Antibody substitutions against ribosomal protein bS16

The antibody Fv described here covers a surface of small ribosomal subunit protein bS16 made of strands, neighboring loops and a helical flank. Tyrosines and other nonpolar side chains lie there among charged residues, many of them basic. All structures and binding outcomes in this document are predicted computationally, not measured.

Target sequence: MAVRIRLRRMGAKKRPYYRLVVADSRVPRDGSYIEAIGSYDPMTEPAVIKVDVEKALLWLSRGAQPSDSARQVLEKAGVLEKYKSGTAAGSGEEGEQNGALAGAGAQDGGTN

Starting design: VH: QVQLQESGPGLVAPSQSLSITCTVSGFSLTDYGVNWVRQPPGKGLEWLGMIDDVGITRYNSALKSRLSISKDNSKSQVFLKMNSLHTDDTARYYCARQRGRSLLYWGQGTTLTVSS VL: DIVLTQSPASLSASVGETVTITCRASGNIDGHLAWYQQKQGKSPQLLVYSASKLEDGVPSRFSGSGSGTQYSLKINSLQPEDFGSYYCQHMDIETLTFGGGTKLEIK

The predicted pose of the binder on its target:
């Protein structure tokens, strides 16, 4: 089963945003998803990113593949840097980033 | 200081494709979205589309089938492509950096003429 | 999609006069409206955002107001440099829309 991390458009007309979700890759983009692990609001200054870091690290360790935009969200939240370092859920933090950059790309099973 | 600068072909024949580059400085494309806006001679502003800080694109629905917006974060460049040009696509083309729900910084624009 | 209707389409006024330009939205936009000035041959410049917040460096003779579907830009004591075109703008997550514009000309 291929599992993806992707952004799903959400919200009412007054608070549109994206939810960062884990979904089966065979399910349509607006279909059901397994779990929500964060959110992204591009309409603020700066943009608001919220990620459940422990959940994100867990799904990455299970081989979940982020889409290009989800990868950038995870990178800005510092998740990909933590995953690359091999520090699985060491803090238990929920990352909230106001457009801040994480700066590191993910690598499968590696540390840098 | 934030700057945006558009560069394009100037003159293009009908049915051909347009490619315009927006080169930015003073900010990172990973921090801000960029919008494309055009203005035909003597007419108002028309939004074409955008690419946000995480790479999500949106397009004007009337033009969506002909538009493609992409970027290269490392080169600080945003690209606008438009296919199947008509003489009605003659306009000044701007790129603008998004700030929240508004467009604070604009390029000077580049003129495209679509003519035989 | 939200449609913005500006009025008037054109306006003649003298230096020193006070003018008001209106922008009507086809549905509630909850104050998410911006105003731009465009002088002939130049790029648009942001004047007002969030309906009533004046952008840094914009003269205080400009003011925005409104809520719901009805919005206005007021220019007190017009100066020679205020003549040009004015646009309102709304953005949601899906689209960005401009009003049709108002051309402000010297009488």
């Amino acid at each position: 089963m291929a599992v993806r991390i992707r952004l799903r458009r959400m919200g009412a007309k007054k608070r549109p945003y994206y939810r960062l979700v884990v979904a089966d890759s065979r399910v349509p983009r607006d279909g059901s998803y397994i779990e929500a692990i964060g959110s992204y609001d591009p309409m603020t200054e700066p943009a608001v990113i919220k990620v459940d870091v422990e959940k994100a690290l867990l799904w990455l360790s299970r081989g979940a593949q982020p889409s290009d935009s989800a990868r950038q969200v995870l990178e800005k939240a510092g998740v990909l840097e933590k995953y690359k370092s091999g520090t699985a859920a060491g803090s238990g933090e929920e990352g909230e980033q106001n457009g801040a950059l994480a700066g590191a790309g993910a690598q499968d099973g590696g540390t840098n | 200081q934030v700057q945006l600068q558009e560069s394009g072909p100037g003159l293009v024949a009908p049915s051909q494709s347009l490619s315009i580059t927006c080169t930015v400085s003073g900010f990172s494309l990973t921090d801000y979205g960029v919008n494309w806006v055009r203005q035909p001679p003597g007419k108002g502003l028309e939004w074409l589309g955008m690419i946000d800080d995480v790479g999500i694109t949106r397009y004007n629905s009337a033009l969506k089938s002909r538009l493609s917006i992409s970027k290269d974060n490392s080169k600080s460049q945003v690209f606008l492509k438009m296919n199947s040009l008509h003489t009605d696509d003659t306009a000044r083309y701007y790129c603008a950096r998004q700030r929240g729900r508004s467009l604070l910084y604009w390029g000077q624009g580049t003129t495209l003429t679509v003519s035989s | 999609d939200i449609v913005l209707t500006q009025s008037p389409a054109s306006l003649s006024a003298s230096v020193g006069e006070t003018v008001t330009i209106t922008c009507r939205a086809s549905g509630n936009i909850d104050g998410h409206l911006a105003w731009y000035q465009q002088k002939q041959g130049k790029s648009p410049q942001l004047l007002v955002y969030s309906a009533s917040k004046l952008e840094d460096g914009v003269p205080s003779r400009f003011s925005g107001s409104g809520s719901g579907t009805q919005y206005s830009l007021k220019i007190n004591s017009l100066q020679p440099e205020d003549f040009g075109s004015y646009y309102c703008q709304h953005m949601d997550i899906e689209t960005l829309t401009f009003g049709g514009g108002t051309k402000l000309e010297i009488k």

HC and LC denote the heavy and light chains, each numbered sequentially and not by an antibody numbering scheme. At the start, HC CDR2 lies against the target's strand residues L7, Y18 and Y40 and its helix residues Q72, V73 and K76. HC CDR3 meets the target loop at M43 and E45, while LC CDR3 reaches from target R9 across P16, Y17 and Y18 to P42 and M43. Each variant is built on the running best, initially this design, and compared with it.

HC R58F, in CDR2, is strongly disfavored by the calculation. The arginine donates a hydrogen bond to target Y18, although it sits near the like charge of target R9. With phenylalanine there is no reliable model of the complex, so the cause is uncertain, but a rigid ring may fit poorly where a flexible chain can bend away.

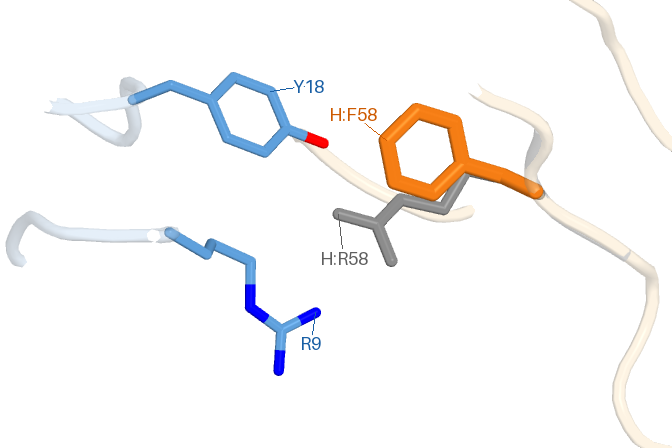
HC R58F overlaid on the earlier pose near target R9 and Y18, with the old side chain gray, the new one orange and target residues blue. These views use one predicted model apiece and draw its polar contacts as dashes; the text follows the consensus of the predictions, so the two can differ.

The calculation also strongly disfavors LC I93W, in CDR3. The isoleucine nestles among target P16, Y17, Y18, P42 and M43, and the tryptophan variant cannot be placed with confidence. This enclosed, largely nonpolar site probably has too little room for an indole.

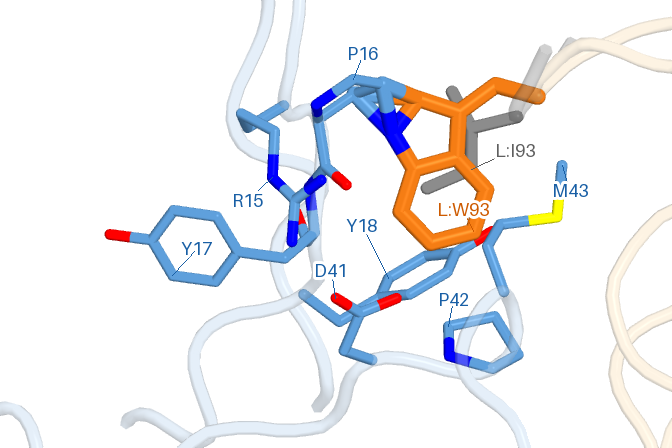
LC I93W with target P16, Y17, Y18, P42 and M43.

HC D53T, in CDR2, leaves the prediction about level and is not kept. The aspartate rests against target Y40, hydrogen bonds to it and forms a salt bridge with target K76. Threonine keeps only the hydrogen bond, but HC D31 now pairs with K76, and LC D30 with target K14. These new salt bridges may make up for the lost one.

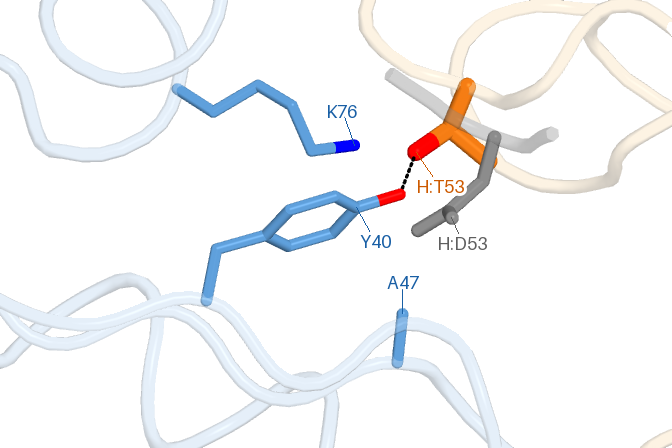
HC D53T with target Y40, A47 and K76.

For HC R99L, in CDR3, the result is strongly unfavorable. The arginine lies along target E45, and no dependable pose emerges with leucine. A short, branched hydrocarbon is plausibly a poor neighbor for a carboxylate, compared with a long, positively charged side chain.

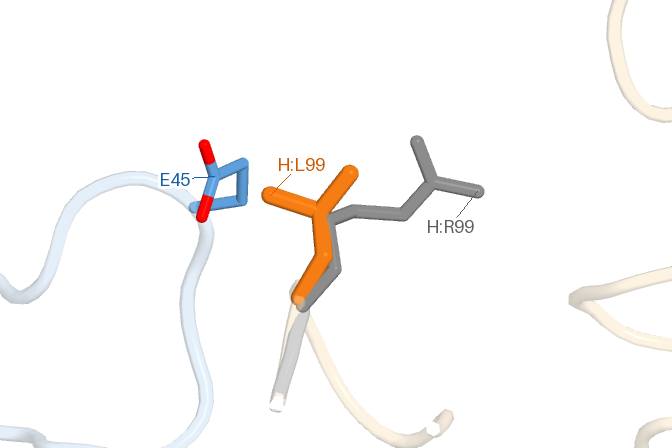
HC R99L overlaid on the earlier pose beside target E45.

The pair HC D53W and LC M91Y is heavily disfavored. Large rings replace both the aspartate that engages target Y40 and K76 and the LC CDR3 methionine that touches target M43. The binding mode becomes uncertain. Crowding is a reasonable guess, but the loss cannot be assigned to either substitution alone.

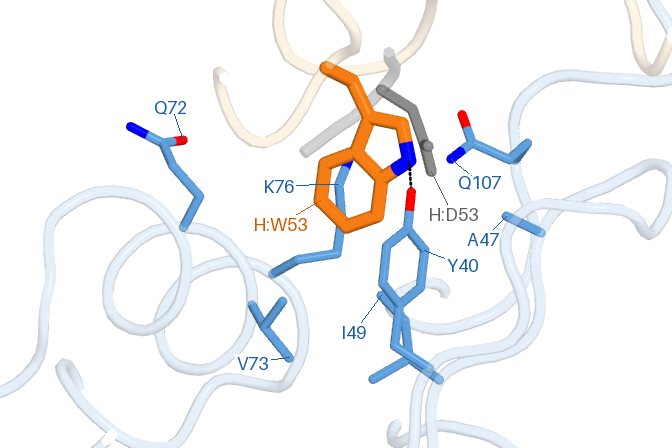
HC D53W, from the paired variant, with target Y40, Q72, V73 and K76.

HC G55P is strongly disfavored as well. This CDR2 glycine only grazes target Q72, so its contacts say little about why the proline variant lacks a trustworthy pose. Glycine permits backbone angles that proline forbids, and the substitution may distort the loop that presents HC V54 and I56.

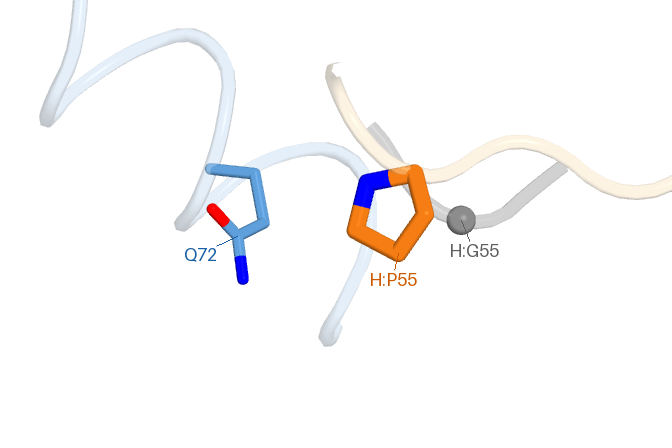
HC G55P beside target Q72.

With HC Q98Y, in CDR3, the calculation again comes out far against the variant. The glutamine sits at the edge of contact with target P42 and M43. Tyrosine yields no convincing complex, perhaps because its ring needs more space than exists beside this target loop.

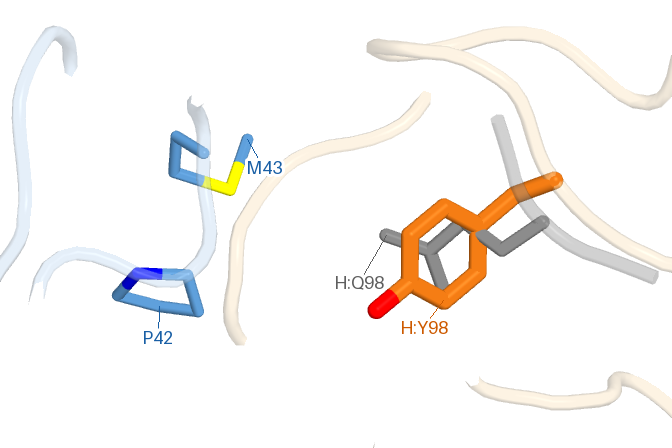
HC Q98Y with target P42 and M43.

HC R101F, further along CDR3, is strongly disfavored. The arginine leans against target M43. Aromatic rings often pair well with methionine, yet this variant has no well-defined pose, suggesting that the position needs a more flexible or more polar side chain.

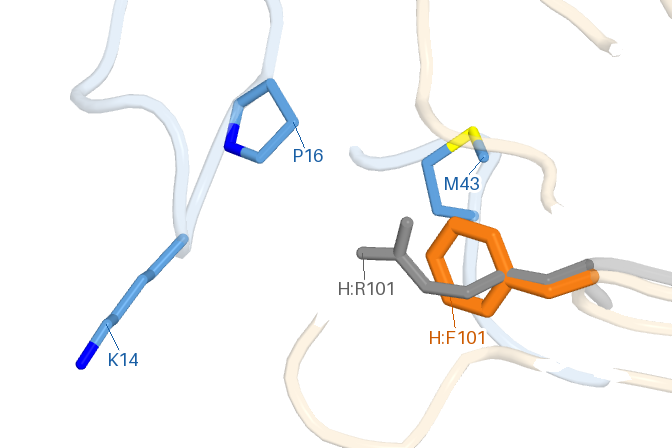
HC R101F overlaid on the earlier pose near target K14, P16 and M43.

At the same position, HC R101Q is neither favored nor disfavored, and arginine stays. Glutamine preserves the contact with target M43. The positive charge therefore seems dispensable, and what these two residues share, unlike phenylalanine, is a pliable chain with a polar tip.

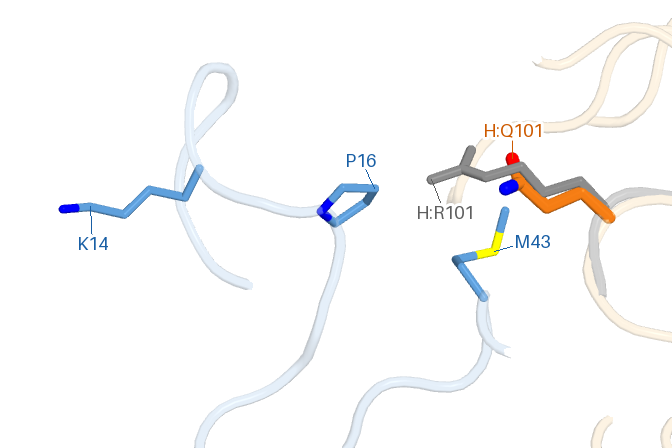
HC R101Q with target K14, P16 and M43.

The calculation strongly disfavors HC G100K, in CDR3. The glycine skims target M43, T44 and E45. Lysine might be expected to pair with E45, but the model settles on no credible arrangement. A side chain here may obstruct the close approach of the two loops or alter the shape of CDR3.

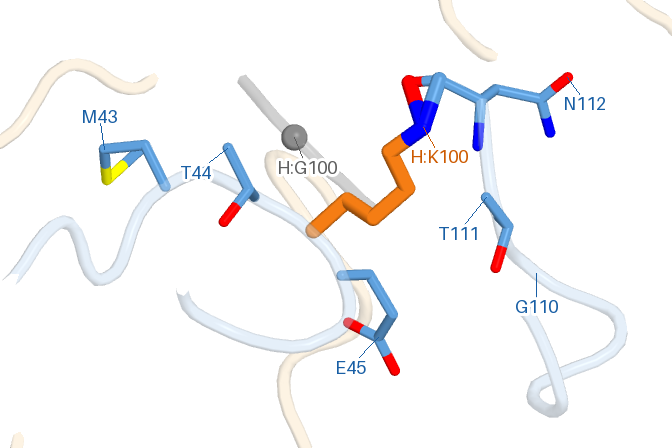
HC G100K with target M43, T44 and E45.

LC M91R is favored by the calculation and becomes the running best. Arginine touches target M43 as methionine does, presumably through the hydrocarbon part of its chain. Elsewhere, the HC G100 backbone gains a hydrogen bond to target E45, and HC R58 is no longer close to target R9. The benefit may thus come from small shifts across the interface, since the new charge finds no partner on the target.

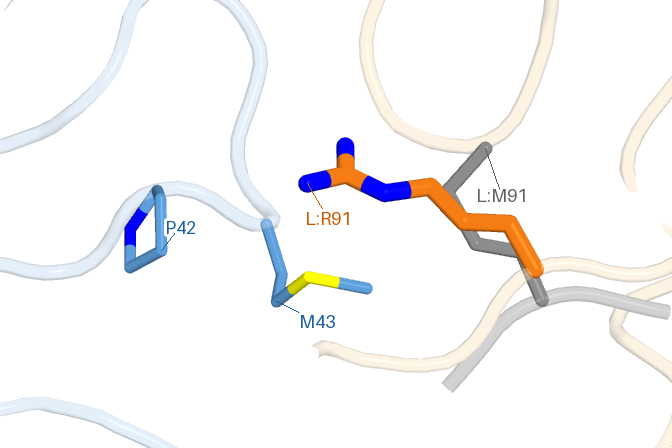
LC M91R with target P42 and M43.

HC D52L, in CDR2, is favored and is carried forward alongside LC R91. The aspartate's hydrogen bond to target Y40 gives way to a nonpolar contact between leucine and target P42. HC I56 also regains contact with target L7, although HC V54 loses a backbone hydrogen bond to target Q72 and HC R58 returns near R9. Burying a carboxylate is costly, so a hydrocarbon probably suits this spot better.

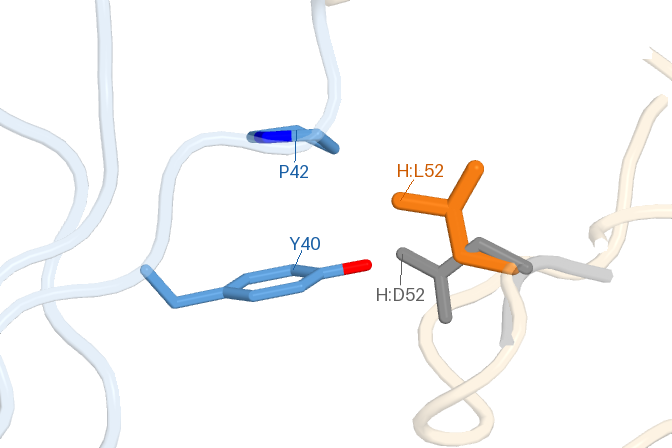
HC D52L with target Y40 and P42.

HC I56F, also in CDR2, is strongly disfavored. Isoleucine fits against target L7, Y18 and Y40, whereas phenylalanine keeps Y18 and reaches target S69 but gives up L7 and Y40. HC R58 also loses its hydrogen bond to Y18. The ring appears unable to settle into the nonpolar patch that the smaller, branched side chain occupies.

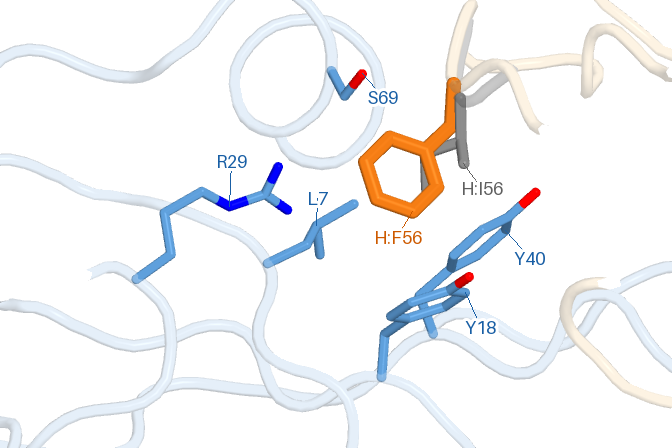
HC I56F with target L7, Y18, Y40 and S69.

The calculation favors LC I93L, which joins the running best. Leucine retains the contacts with target P16, Y17, Y18, P42 and M43 and extends to target R9. The gain comes despite the loss of hydrogen bonds from HC R58 to Y18 and from HC G100 to E45. Moving the branch point without adding bulk likely improves the fit in a site that does not accommodate tryptophan.

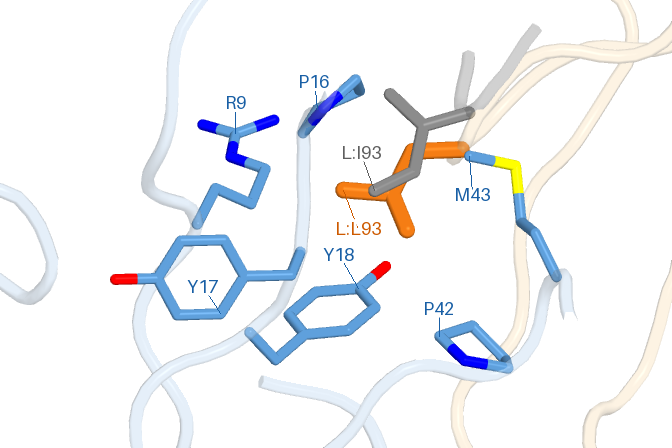
LC I93L with target R9, P16, Y17, Y18, P42 and M43.

Together, HC L52V and LC E94S make little difference to the calculation, and neither is kept. Valine touches target Y40 as well as P42, and HC Q98 gains a hydrogen bond to the P42 backbone. In LC CDR3, serine only brushes target R9, giving up the glutamate's salt bridge to R9 and its hydrogen bond to target Y18. Gains and losses may cancel, but the pair does not separate them.

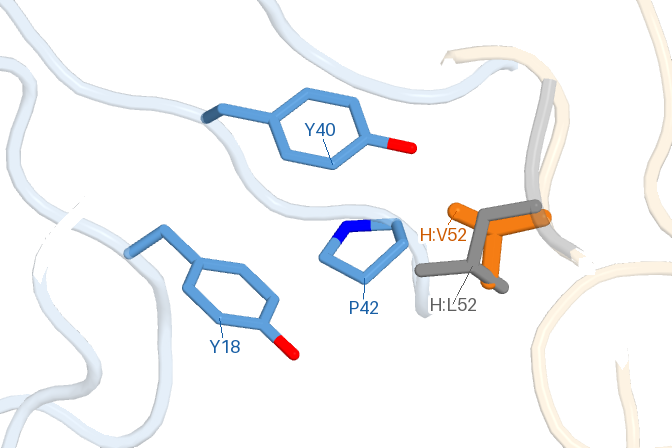
HC L52V, from the paired variant, with target Y18, Y40 and P42.

The combination of HC R58A and LC E55A is favored and becomes the running best. By now HC R58 has only a faint contact with target Y18, and alanine has no lasting contact. LC position 55, in CDR2, stays off the target with either residue. LC E94 gains contact with the side of Y18 and a salt bridge to target R29, while HC Q98 hydrogen bonds to the target P42 backbone. Trimming the arginine may make room for E94 in a way that phenylalanine would not, though neither substitution is tested alone.

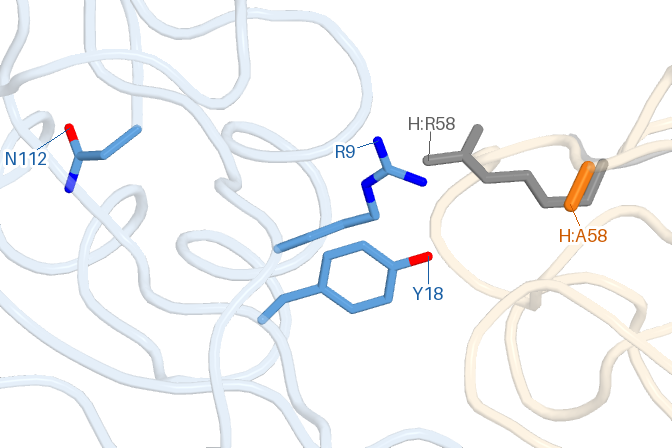
HC R58A, from the paired variant, near target R9 and Y18.

The best design overall carries HC D52L and R58A with LC E55A, M91R and I93L. The calculation strongly favors it over the start and models its interface with confidence.

Final design: VH: QVQLQESGPGLVAPSQSLSITCTVSGFSLTDYGVNWVRQPPGKGLEWLGMILDVGITAYNSALKSRLSISKDNSKSQVFLKMNSLHTDDTARYYCARQRGRSLLYWGQGTTLTVSS VL: DIVLTQSPASLSASVGETVTITCRASGNIDGHLAWYQQKQGKSPQLLVYSASKLADGVPSRFSGSGSGTQYSLKINSLQPEDFGSYYCQHRDLETLTFGGGTKLEIK

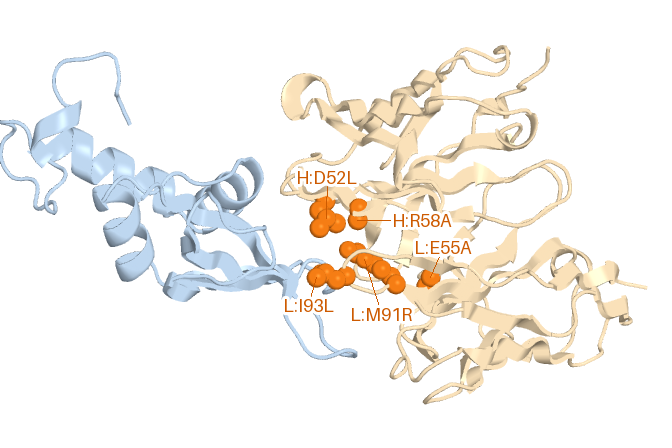
The final complex, with the target pale blue, the binder pale orange and the side chains that differ from the start as orange spheres.

Against this target, the predictions favor medium-sized aliphatic side chains at the center of the interface: leucine at LC 93 among target P16, Y17, Y18, P42 and M43, leucine at HC 52 against P42, and HC V54 and I56 between the target's strands and helix. Around them, they favor flexible chains with polar ends along the target's P42 to E45 loop, namely arginine at LC 91 and HC 99, glutamine at HC 98, and either at HC 101. HC 53 accepts a small hydrogen-bonding partner for target Y40. In the final model, LC E94 pairs with target R9 and R29 while HC 58 is small, although neither choice is shown to be essential.

The predictions argue against replacing the glycines at HC 55 and 100 with proline and lysine, against leucine beside target E45, and above all against added aromatic bulk. Every variant that introduces an aromatic ring is strongly disfavored, even though the target's own surface is rich in tyrosine.